# Nanobody design against Roseburia intestinalis FlhA

The target is a segment of FlhA, a component of the flagellar export apparatus, from Roseburia intestinalis. The site combines a helical patch with nearby strands and loops, offering hydrophobic side chains, polar groups and exposed backbone.

Target sequence: MTEYVRQSLKKAISSKYFPANETTSVITLDPKVEQEIMASVKQTEQGAYLTLDPETTKAIMNSVQNEVTKLENMGKTPIVITSPIVRMYFKKLTEDYFKDLIVVSYNEIESNVELQSVGIISRDGDK

Starting nanobody (VHH) sequence: DVQLVESGGGLVQPGGSLRLSCAASESIDGLYAMAWYRQGPGEQRELVAVIDYFGILDYADSVKGRFTISRDNAKNMVYLLMSNLRPEDTAVYYCNRLFFRPWGQGTQVTVSS

Numbering is sequential along each chain and follows no antibody scheme. All structures and all effects on binding described here come from computation, with nothing measured.

In the starting model, binder Tyr32 and Ala33 (CDR1), Asp52 (CDR2), and Leu98 and Phe99 (CDR3) surround target Tyr106. Binder Tyr53 and Phe54 face the helical patch, while CDR3 runs beside the target strand containing Leu115. Each variant is made from, and compared with, the best design so far, called the incumbent.

## 1. p.Gly30Leu/p.Tyr32Phe/p.Arg101Ser

The variant p.Gly30Leu/p.Tyr32Phe/p.Arg101Ser ranks about level with the starting design, which stays the incumbent. In CDR1, Leu30 only grazes target Pro31, as glycine does, and Phe32 keeps target Tyr106 while exchanging Ile81 for Thr82. In CDR3, Ser101 gives up a hydrogen bond to target Thr23. These changes may each matter little, or they may cancel.

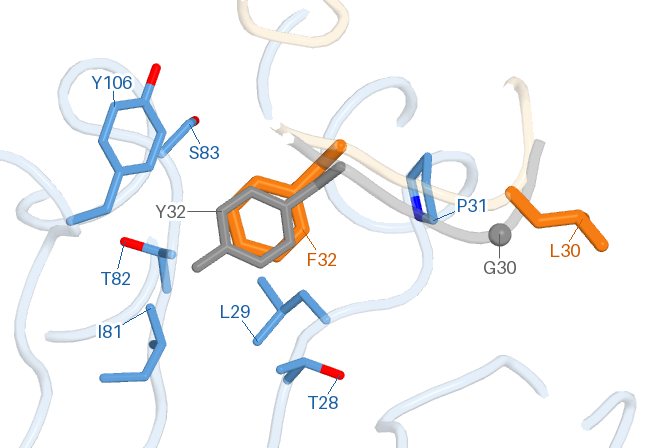
Mutations p.Gly30Leu/p.Tyr32Phe, with old side chains in gray, new ones in orange, and target residues including Pro31, Ile81 and Tyr106 in blue. Throughout, dashed lines are the polar contacts of just the one model drawn; the discussion ignores those that don't recur across predictions.

## 2. p.Phe99His

With p.Phe99His in CDR3, predicted binding is essentially unchanged, and the mutation is not kept. Histidine trades the phenyl ring's packing against target Tyr106 for hydrogen bonds to the backbone of Tyr106 and Val113, while main-chain pairing with target Leu115 persists. Binder Arg101 gains a salt bridge to target Glu114. The polar gains may simply offset the lost packing.

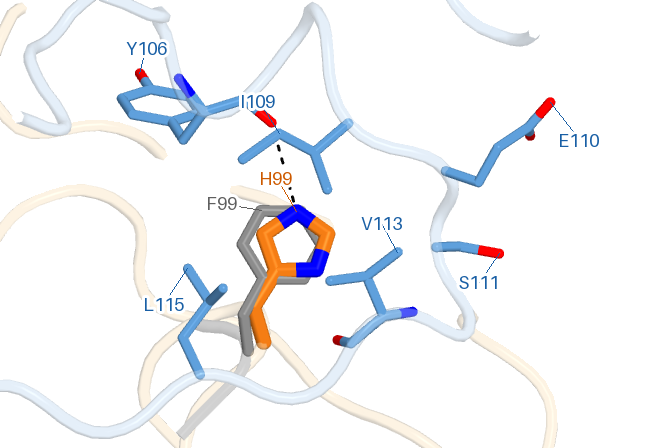
Mutation p.Phe99His beside target Tyr106, Val113 and Leu115.

## 3. p.Tyr32Ile

The modelled interface improves with p.Tyr32Ile, and this variant becomes the incumbent. Tyrosine at this CDR1 position rests against target Ile81 and Tyr106. Isoleucine keeps Tyr106 and reaches target Leu29, Pro31, Glu34, Thr82 and Ser83, suggesting that a compact, branched hydrophobe fits this recess more closely than a long, flat ring. Elsewhere, binder Phe54 adds contact with target Gln35, and binder Arg101 moves its hydrogen bond from target Thr23 to Gln116.

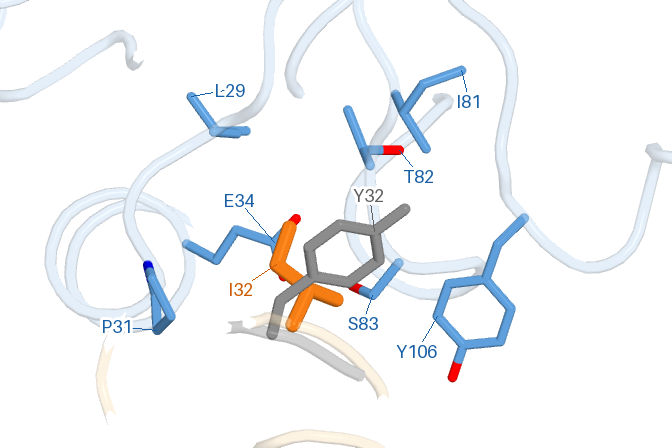
Mutation p.Tyr32Ile among target Leu29, Pro31, Glu34, Thr82 and Tyr106.

## 4. p.Phe100Tyr

The CDR3 variant p.Phe100Tyr scores below the incumbent and is dropped. Phenylalanine lies across target strand residues Val26, Thr28, Leu115, Gln116 and Ser117. Tyrosine cannot be placed reliably in the model, so no new contacts explain the result. A cost for burying its hydroxyl is only a possibility.

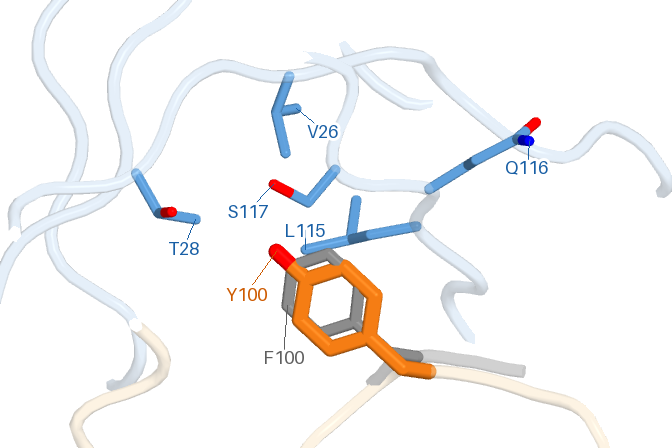
Mutation p.Phe100Tyr with target Val26, Thr28, Leu115 and Ser117.

## 5. p.Tyr53Asn

Introducing p.Tyr53Asn in CDR2 leaves the ranking much as it is, so the incumbent stands. Asparagine still touches target Pro31 but loses tyrosine's packing and hydrogen bond with target Gln35. Binder Arg101 also lets go of target Gln116. Tyrosine's hold on Gln35 therefore appears dispensable.

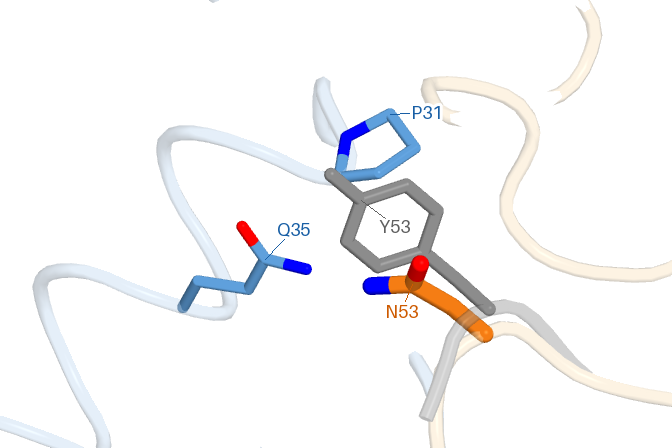
Mutation p.Tyr53Asn next to target Pro31 and Gln35.

## 6. p.Tyr53His

Predicted binding is much stronger with p.Tyr53His, which is carried forward. Histidine preserves ring contact with target Pro31 and Gln35 and hydrogen-bonds to Glu34, where tyrosine bonds to Gln35. A smaller ring that presents a donor to this carboxylate plausibly explains the gain, since neither tyrosine nor asparagine makes that bond. The gain comes despite lost contacts between binder Ala33 and target Tyr106, and between binder Leu47 and target Ser111.

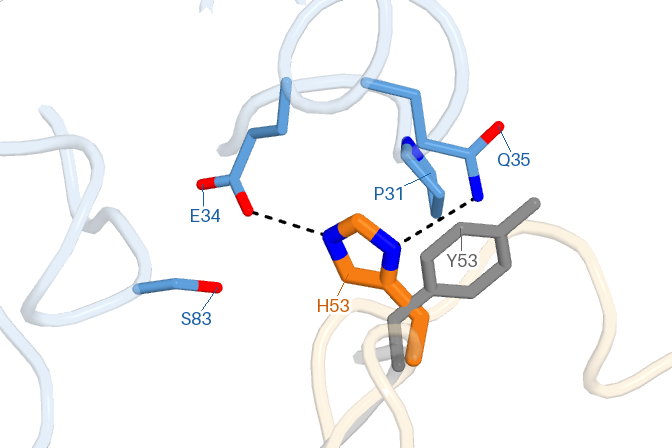
Mutation p.Tyr53His facing target Pro31, Glu34 and Gln35.

## 7. p.Phe99His

On the updated incumbent, p.Phe99His again scores about the same and is set aside. Histidine retains target Ile109, Ser111 and Leu115 and bonds to the backbone of Val113. It leaves target Tyr106, which binder Ala33 now touches again. Main-chain pairing with Leu115 survives and may matter more than the type of ring.

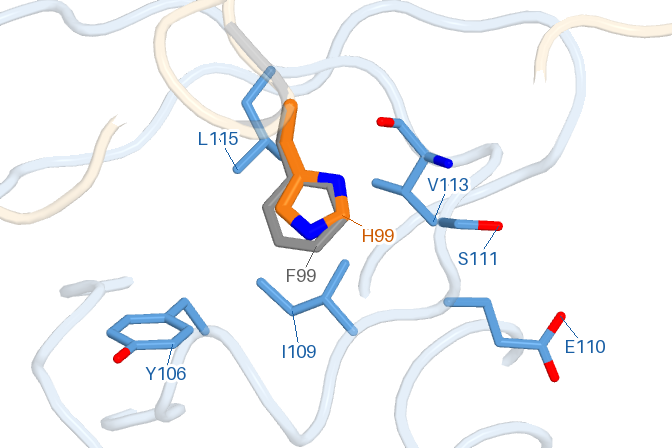
Mutation p.Phe99His near target Ile109, Ser111, Val113 and Leu115.

## 8. p.Gly30Arg/p.Leu31Phe/p.Phe99Val

The combination p.Gly30Arg/p.Leu31Phe/p.Phe99Val ranks higher and becomes the incumbent. Where glycine offers almost nothing, binder Arg30 forms a salt bridge with target Asp30 and leans on Ile120. Binder Phe31, like leucine, hardly meets target Pro31.

In CDR3, Val99 gives up target Tyr106 and Ile109, adds Val113, and keeps Ser111 and the Leu115 pairing. Binder Ile32 shifts from target Leu29 toward Ile81 and Thr82, and binder Ala33 regains target Tyr106. The new charge pair is an attractive explanation, but no variant isolates it.

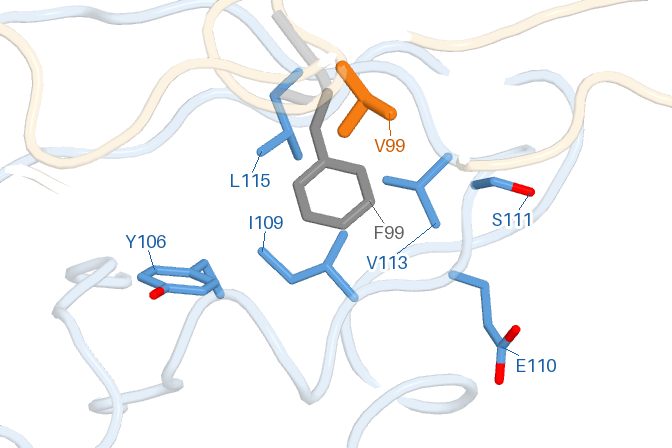
Mutation p.Phe99Val with target Tyr106, Ser111, Val113 and Leu115.

## 9. p.Asp52Ala

The modelled interface deteriorates with p.Asp52Ala, so aspartate stays in CDR2. Alanine still touches target Tyr106 but cannot reproduce aspartate's hydrogen bond to it, which is the likely cost. The neighbors also adjust: binder His53 gains packing against target Glu34 and a bond to Ser83, while binder Phe54 loses that serine.

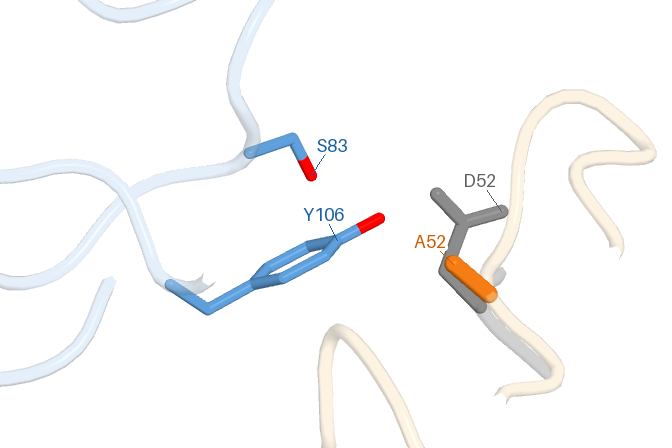
Mutation p.Asp52Ala beside target Ser83 and Tyr106.

## 10. p.Arg30Lys/p.Ala33Trp/p.Arg97His

Together, p.Arg30Lys/p.Ala33Trp/p.Arg97His score far below the incumbent and are discarded. In CDR1, Lys30 keeps the salt bridge to target Asp30 but loses Ile120, and Trp33 takes over alanine's contact with target Tyr106. In CDR3, His97 lacks even arginine's faint contact with target Thr28 and Ser117.

Binder Ile32 separates from Tyr106, and binder Arg101 loses its salt bridge to target Glu114. Crowding by the bulky tryptophan is plausible, though the mutations cannot be judged separately.

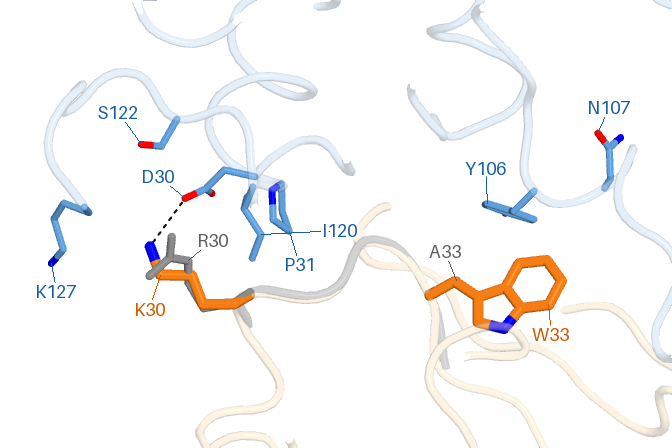
Mutations p.Arg30Lys/p.Ala33Trp with target Asp30, Tyr106 and Ile120.

## 11. p.Phe100Arg

For p.Phe100Arg, predicted binding is much weaker, and the incumbent is retained. Arginine abandons phenylalanine's broad cover of the target strands and makes hydrogen bonds with the backbone of target Glu110, Val113 and Leu115. Binder Val99 slides from target Ser111 and Val113 to Gln116 and Ser117, and framework Arg45 loses a bond to target Ser111. The new polar bonds apparently cannot replace a hydrophobic ring that seats CDR3.

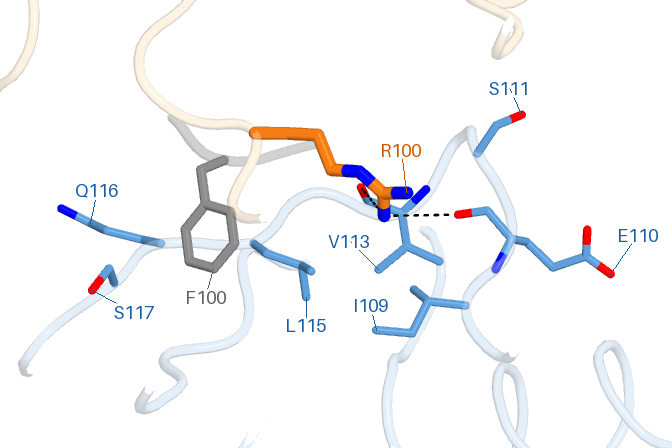
Mutation p.Phe100Arg alongside target Glu110, Val113, Leu115 and Gln116.

## 12. p.Ile32Tyr

The reversion p.Ile32Tyr ranks far lower and is not adopted. Tyrosine keeps target Thr82 and Tyr106 but misses Pro31, Glu34 and Ile81, all of which isoleucine reaches. Binder Arg101 also loses packing against target Glu114. This agrees with variant 3 and supports a preference for the branched aliphatic shape in both backgrounds.

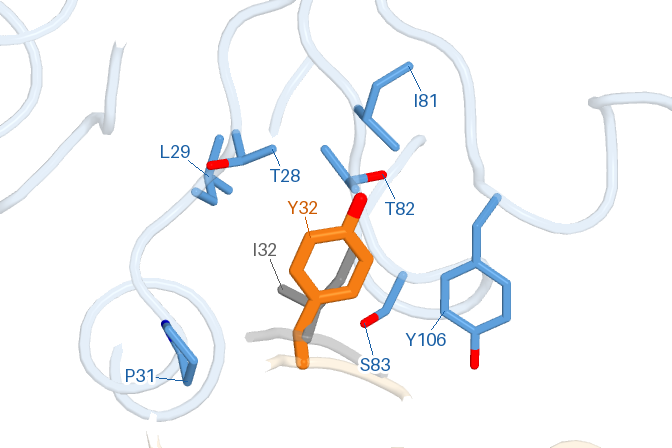
Mutation p.Ile32Tyr among target Pro31, Ile81, Thr82 and Tyr106.

## 13. p.Ile32His

With p.Ile32His, the design scores below the incumbent, and isoleucine stays. Histidine touches target Thr28, Leu29 and Thr82, and hydrogen-bonds to Glu34 and the Leu29 backbone. It forfeits target Pro31, Ile81 and Tyr106. Nonpolar contact seems worth more here than polar bonds, even though a bond to Glu34 accompanies the gain at binder position 53.

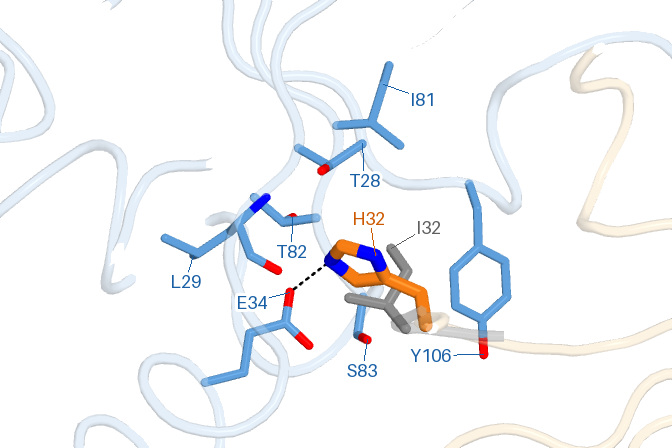
Mutation p.Ile32His near target Thr28, Leu29, Glu34 and Thr82.

## 14. p.Phe54Pro

Predicted binding is weaker with p.Phe54Pro, which is dropped. This CDR2 phenylalanine spans target Glu34, Gln35, Met38, Ser83, Ile85 and Val86, whereas proline makes no lasting contact. Target Glu34 also loses its bond to binder His53, and target Glu114 its salt bridge to binder Arg101. Proline probably leaves the hydrophobic patch uncovered and may distort the loop.

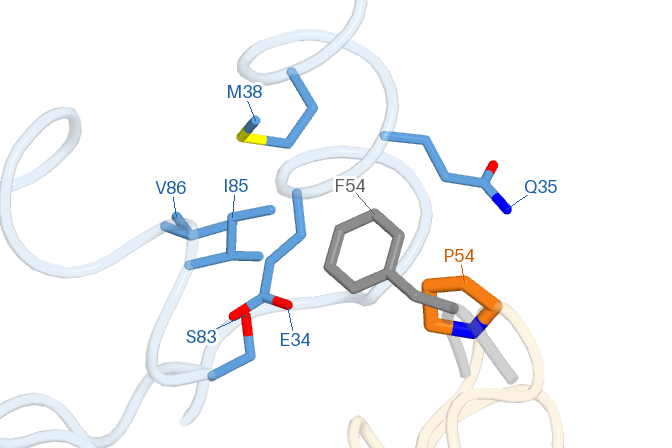
Mutation p.Phe54Pro opposite target Met38, Ile85 and Val86.

## 15. p.Asp52Trp

Under p.Asp52Trp the modelled interface deteriorates sharply, leaving the incumbent in place. Tryptophan contacts target Ser83, Pro84 and Tyr106 but lacks aspartate's hydrogen bond. Binder Ile32 loses target Ile81 and Thr82, and binder Ala33 loses Tyr106. Alanine removes the same bond at less cost, so the extra penalty may come from bulk disturbing CDR1.

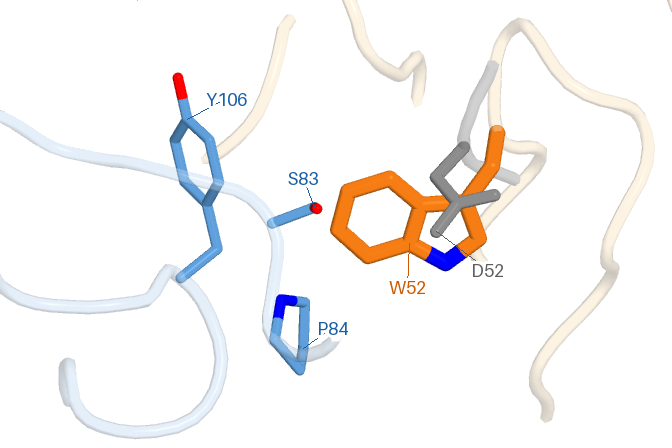
Mutation p.Asp52Trp beside target Ser83, Pro84 and Tyr106.

## 16. p.Arg101Asn

The CDR3 variant p.Arg101Asn ranks alongside the incumbent without replacing it. Arginine lies against target Thr23 and forms a salt bridge with Glu114. Asparagine instead hydrogen-bonds to Thr23 and keeps the main-chain bond to target Leu115. Framework Arg45 picks up the Glu114 salt bridge, which may compensate.

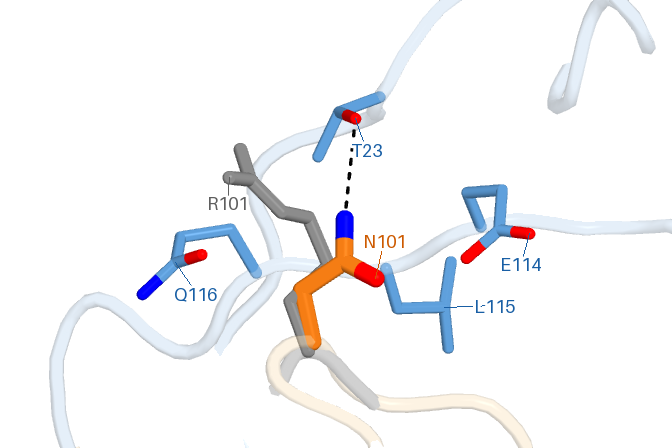
Mutation p.Arg101Asn with target Thr23, Glu114 and Leu115.

## 17. p.Arg101His

Predicted binding holds steady with p.Arg101His, and arginine is retained. Histidine preserves the contacts with target Thr23, Glu114 and the Leu115 backbone, with a hydrogen bond replacing the salt bridge. Framework Arg45 again pairs with Glu114. The position appears to accept varied polar side chains.

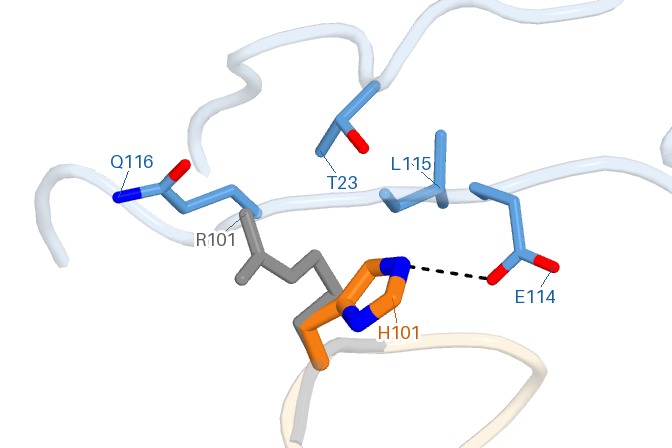
Mutation p.Arg101His near target Thr23, Glu114 and Leu115.

## 18. p.Phe31Tyr

The CDR1 variant p.Phe31Tyr scores on a par with the incumbent and is not kept. Either ring merely brushes target Pro31, so the hydroxyl seems to have little to engage. Binder Arg101 exchanges its salt bridge with target Glu114 for a hydrogen bond to Gln116, without evident consequence.

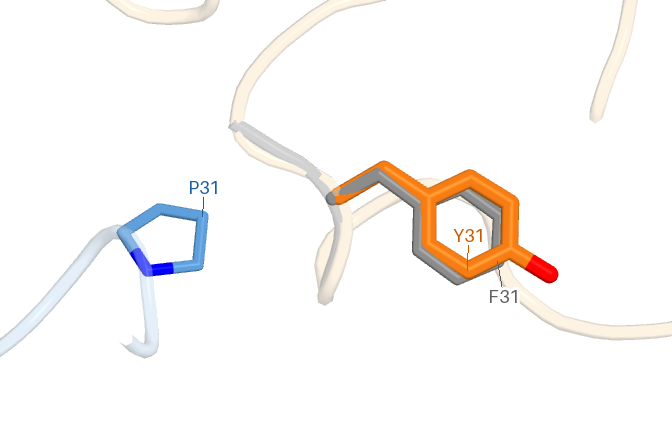
Mutation p.Phe31Tyr next to target Pro31.

## 19. p.Ile32Arg/p.Phe100His/p.Arg101His

The variant p.Ile32Arg/p.Phe100His/p.Arg101His ranks much lower and is discarded. Binder Arg32 meets only target Thr28 and Glu34, losing isoleucine's nonpolar partners. Binder His100 touches target Gln116 and bonds to the Leu115 backbone but no longer covers Val26, and binder His101 has no stable partner.

The whole pose shifts, with framework Leu47 replacing Tyr37 and Arg45 in contacts at target Ser111. Losing both hydrophobic anchors is a likely cause, given the single mutations at binder positions 32 and 100, but the shares are unknown.

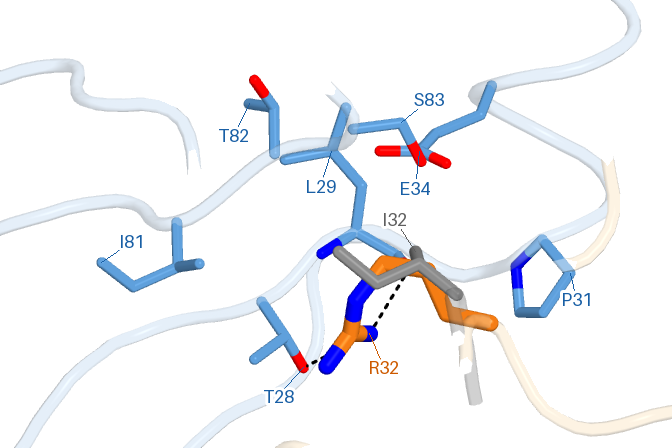
Mutation p.Ile32Arg among target Thr28, Pro31, Glu34 and Ile81.

## The best design and what the target favors

The best design is variant 8, which carries p.Gly30Arg/p.Leu31Phe/p.Tyr32Ile/p.Tyr53His/p.Phe99Val. It ranks far higher than the starting nanobody, and its interface is predicted with confidence.

Final sequence: DVQLVESGGGLVQPGGSLRLSCAASESIDRFIAMAWYRQGPGEQRELVAVIDHFGILDYADSVKGRFTISRDNAKNMVYLLMSNLRPEDTAVYYCNRLVFRPWGQGTQVTVSS

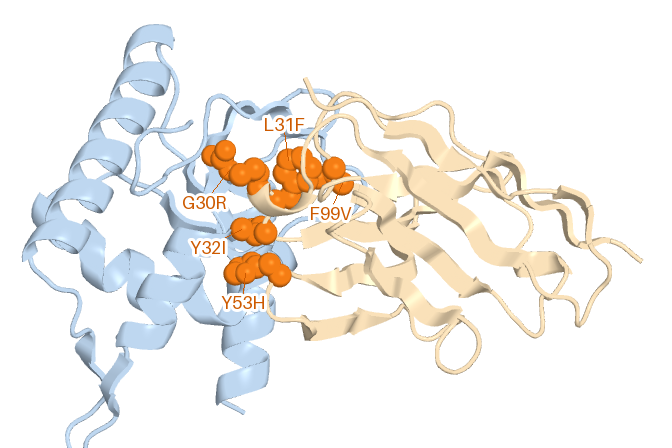
The whole final complex, with the target in pale blue, the binder in pale orange, and side chains that differ from the start as orange spheres.

The predictions favor a binder built on hydrophobic anchors: a branched Ile32 between target Pro31, Ile81 and Tyr106, Phe54 over target Met38, Ile85 and Val86, and Phe100 across the strands at target Val26 and Leu115. Around these, they favor well-placed polar partners, with binder His53 bonding to target Glu34 and binder Asp52 to target Tyr106. Binder Arg30 opposite target Asp30 and a small residue at binder position 33 are reasonable to keep, although the evidence for both comes from combined mutations.

There is more latitude at binder positions 31, 99 and 101. The first is peripheral, and the other two pair with target Leu115 through their main chain, which several side chains allow. The predictions disfavor tyrosine or histidine at binder position 32, polar or charged replacements for Phe100, proline at 54, and either truncation or added bulk at 52. At the anchors, new hydrogen bonds do not make up for lost hydrophobic fit in any variant modelled.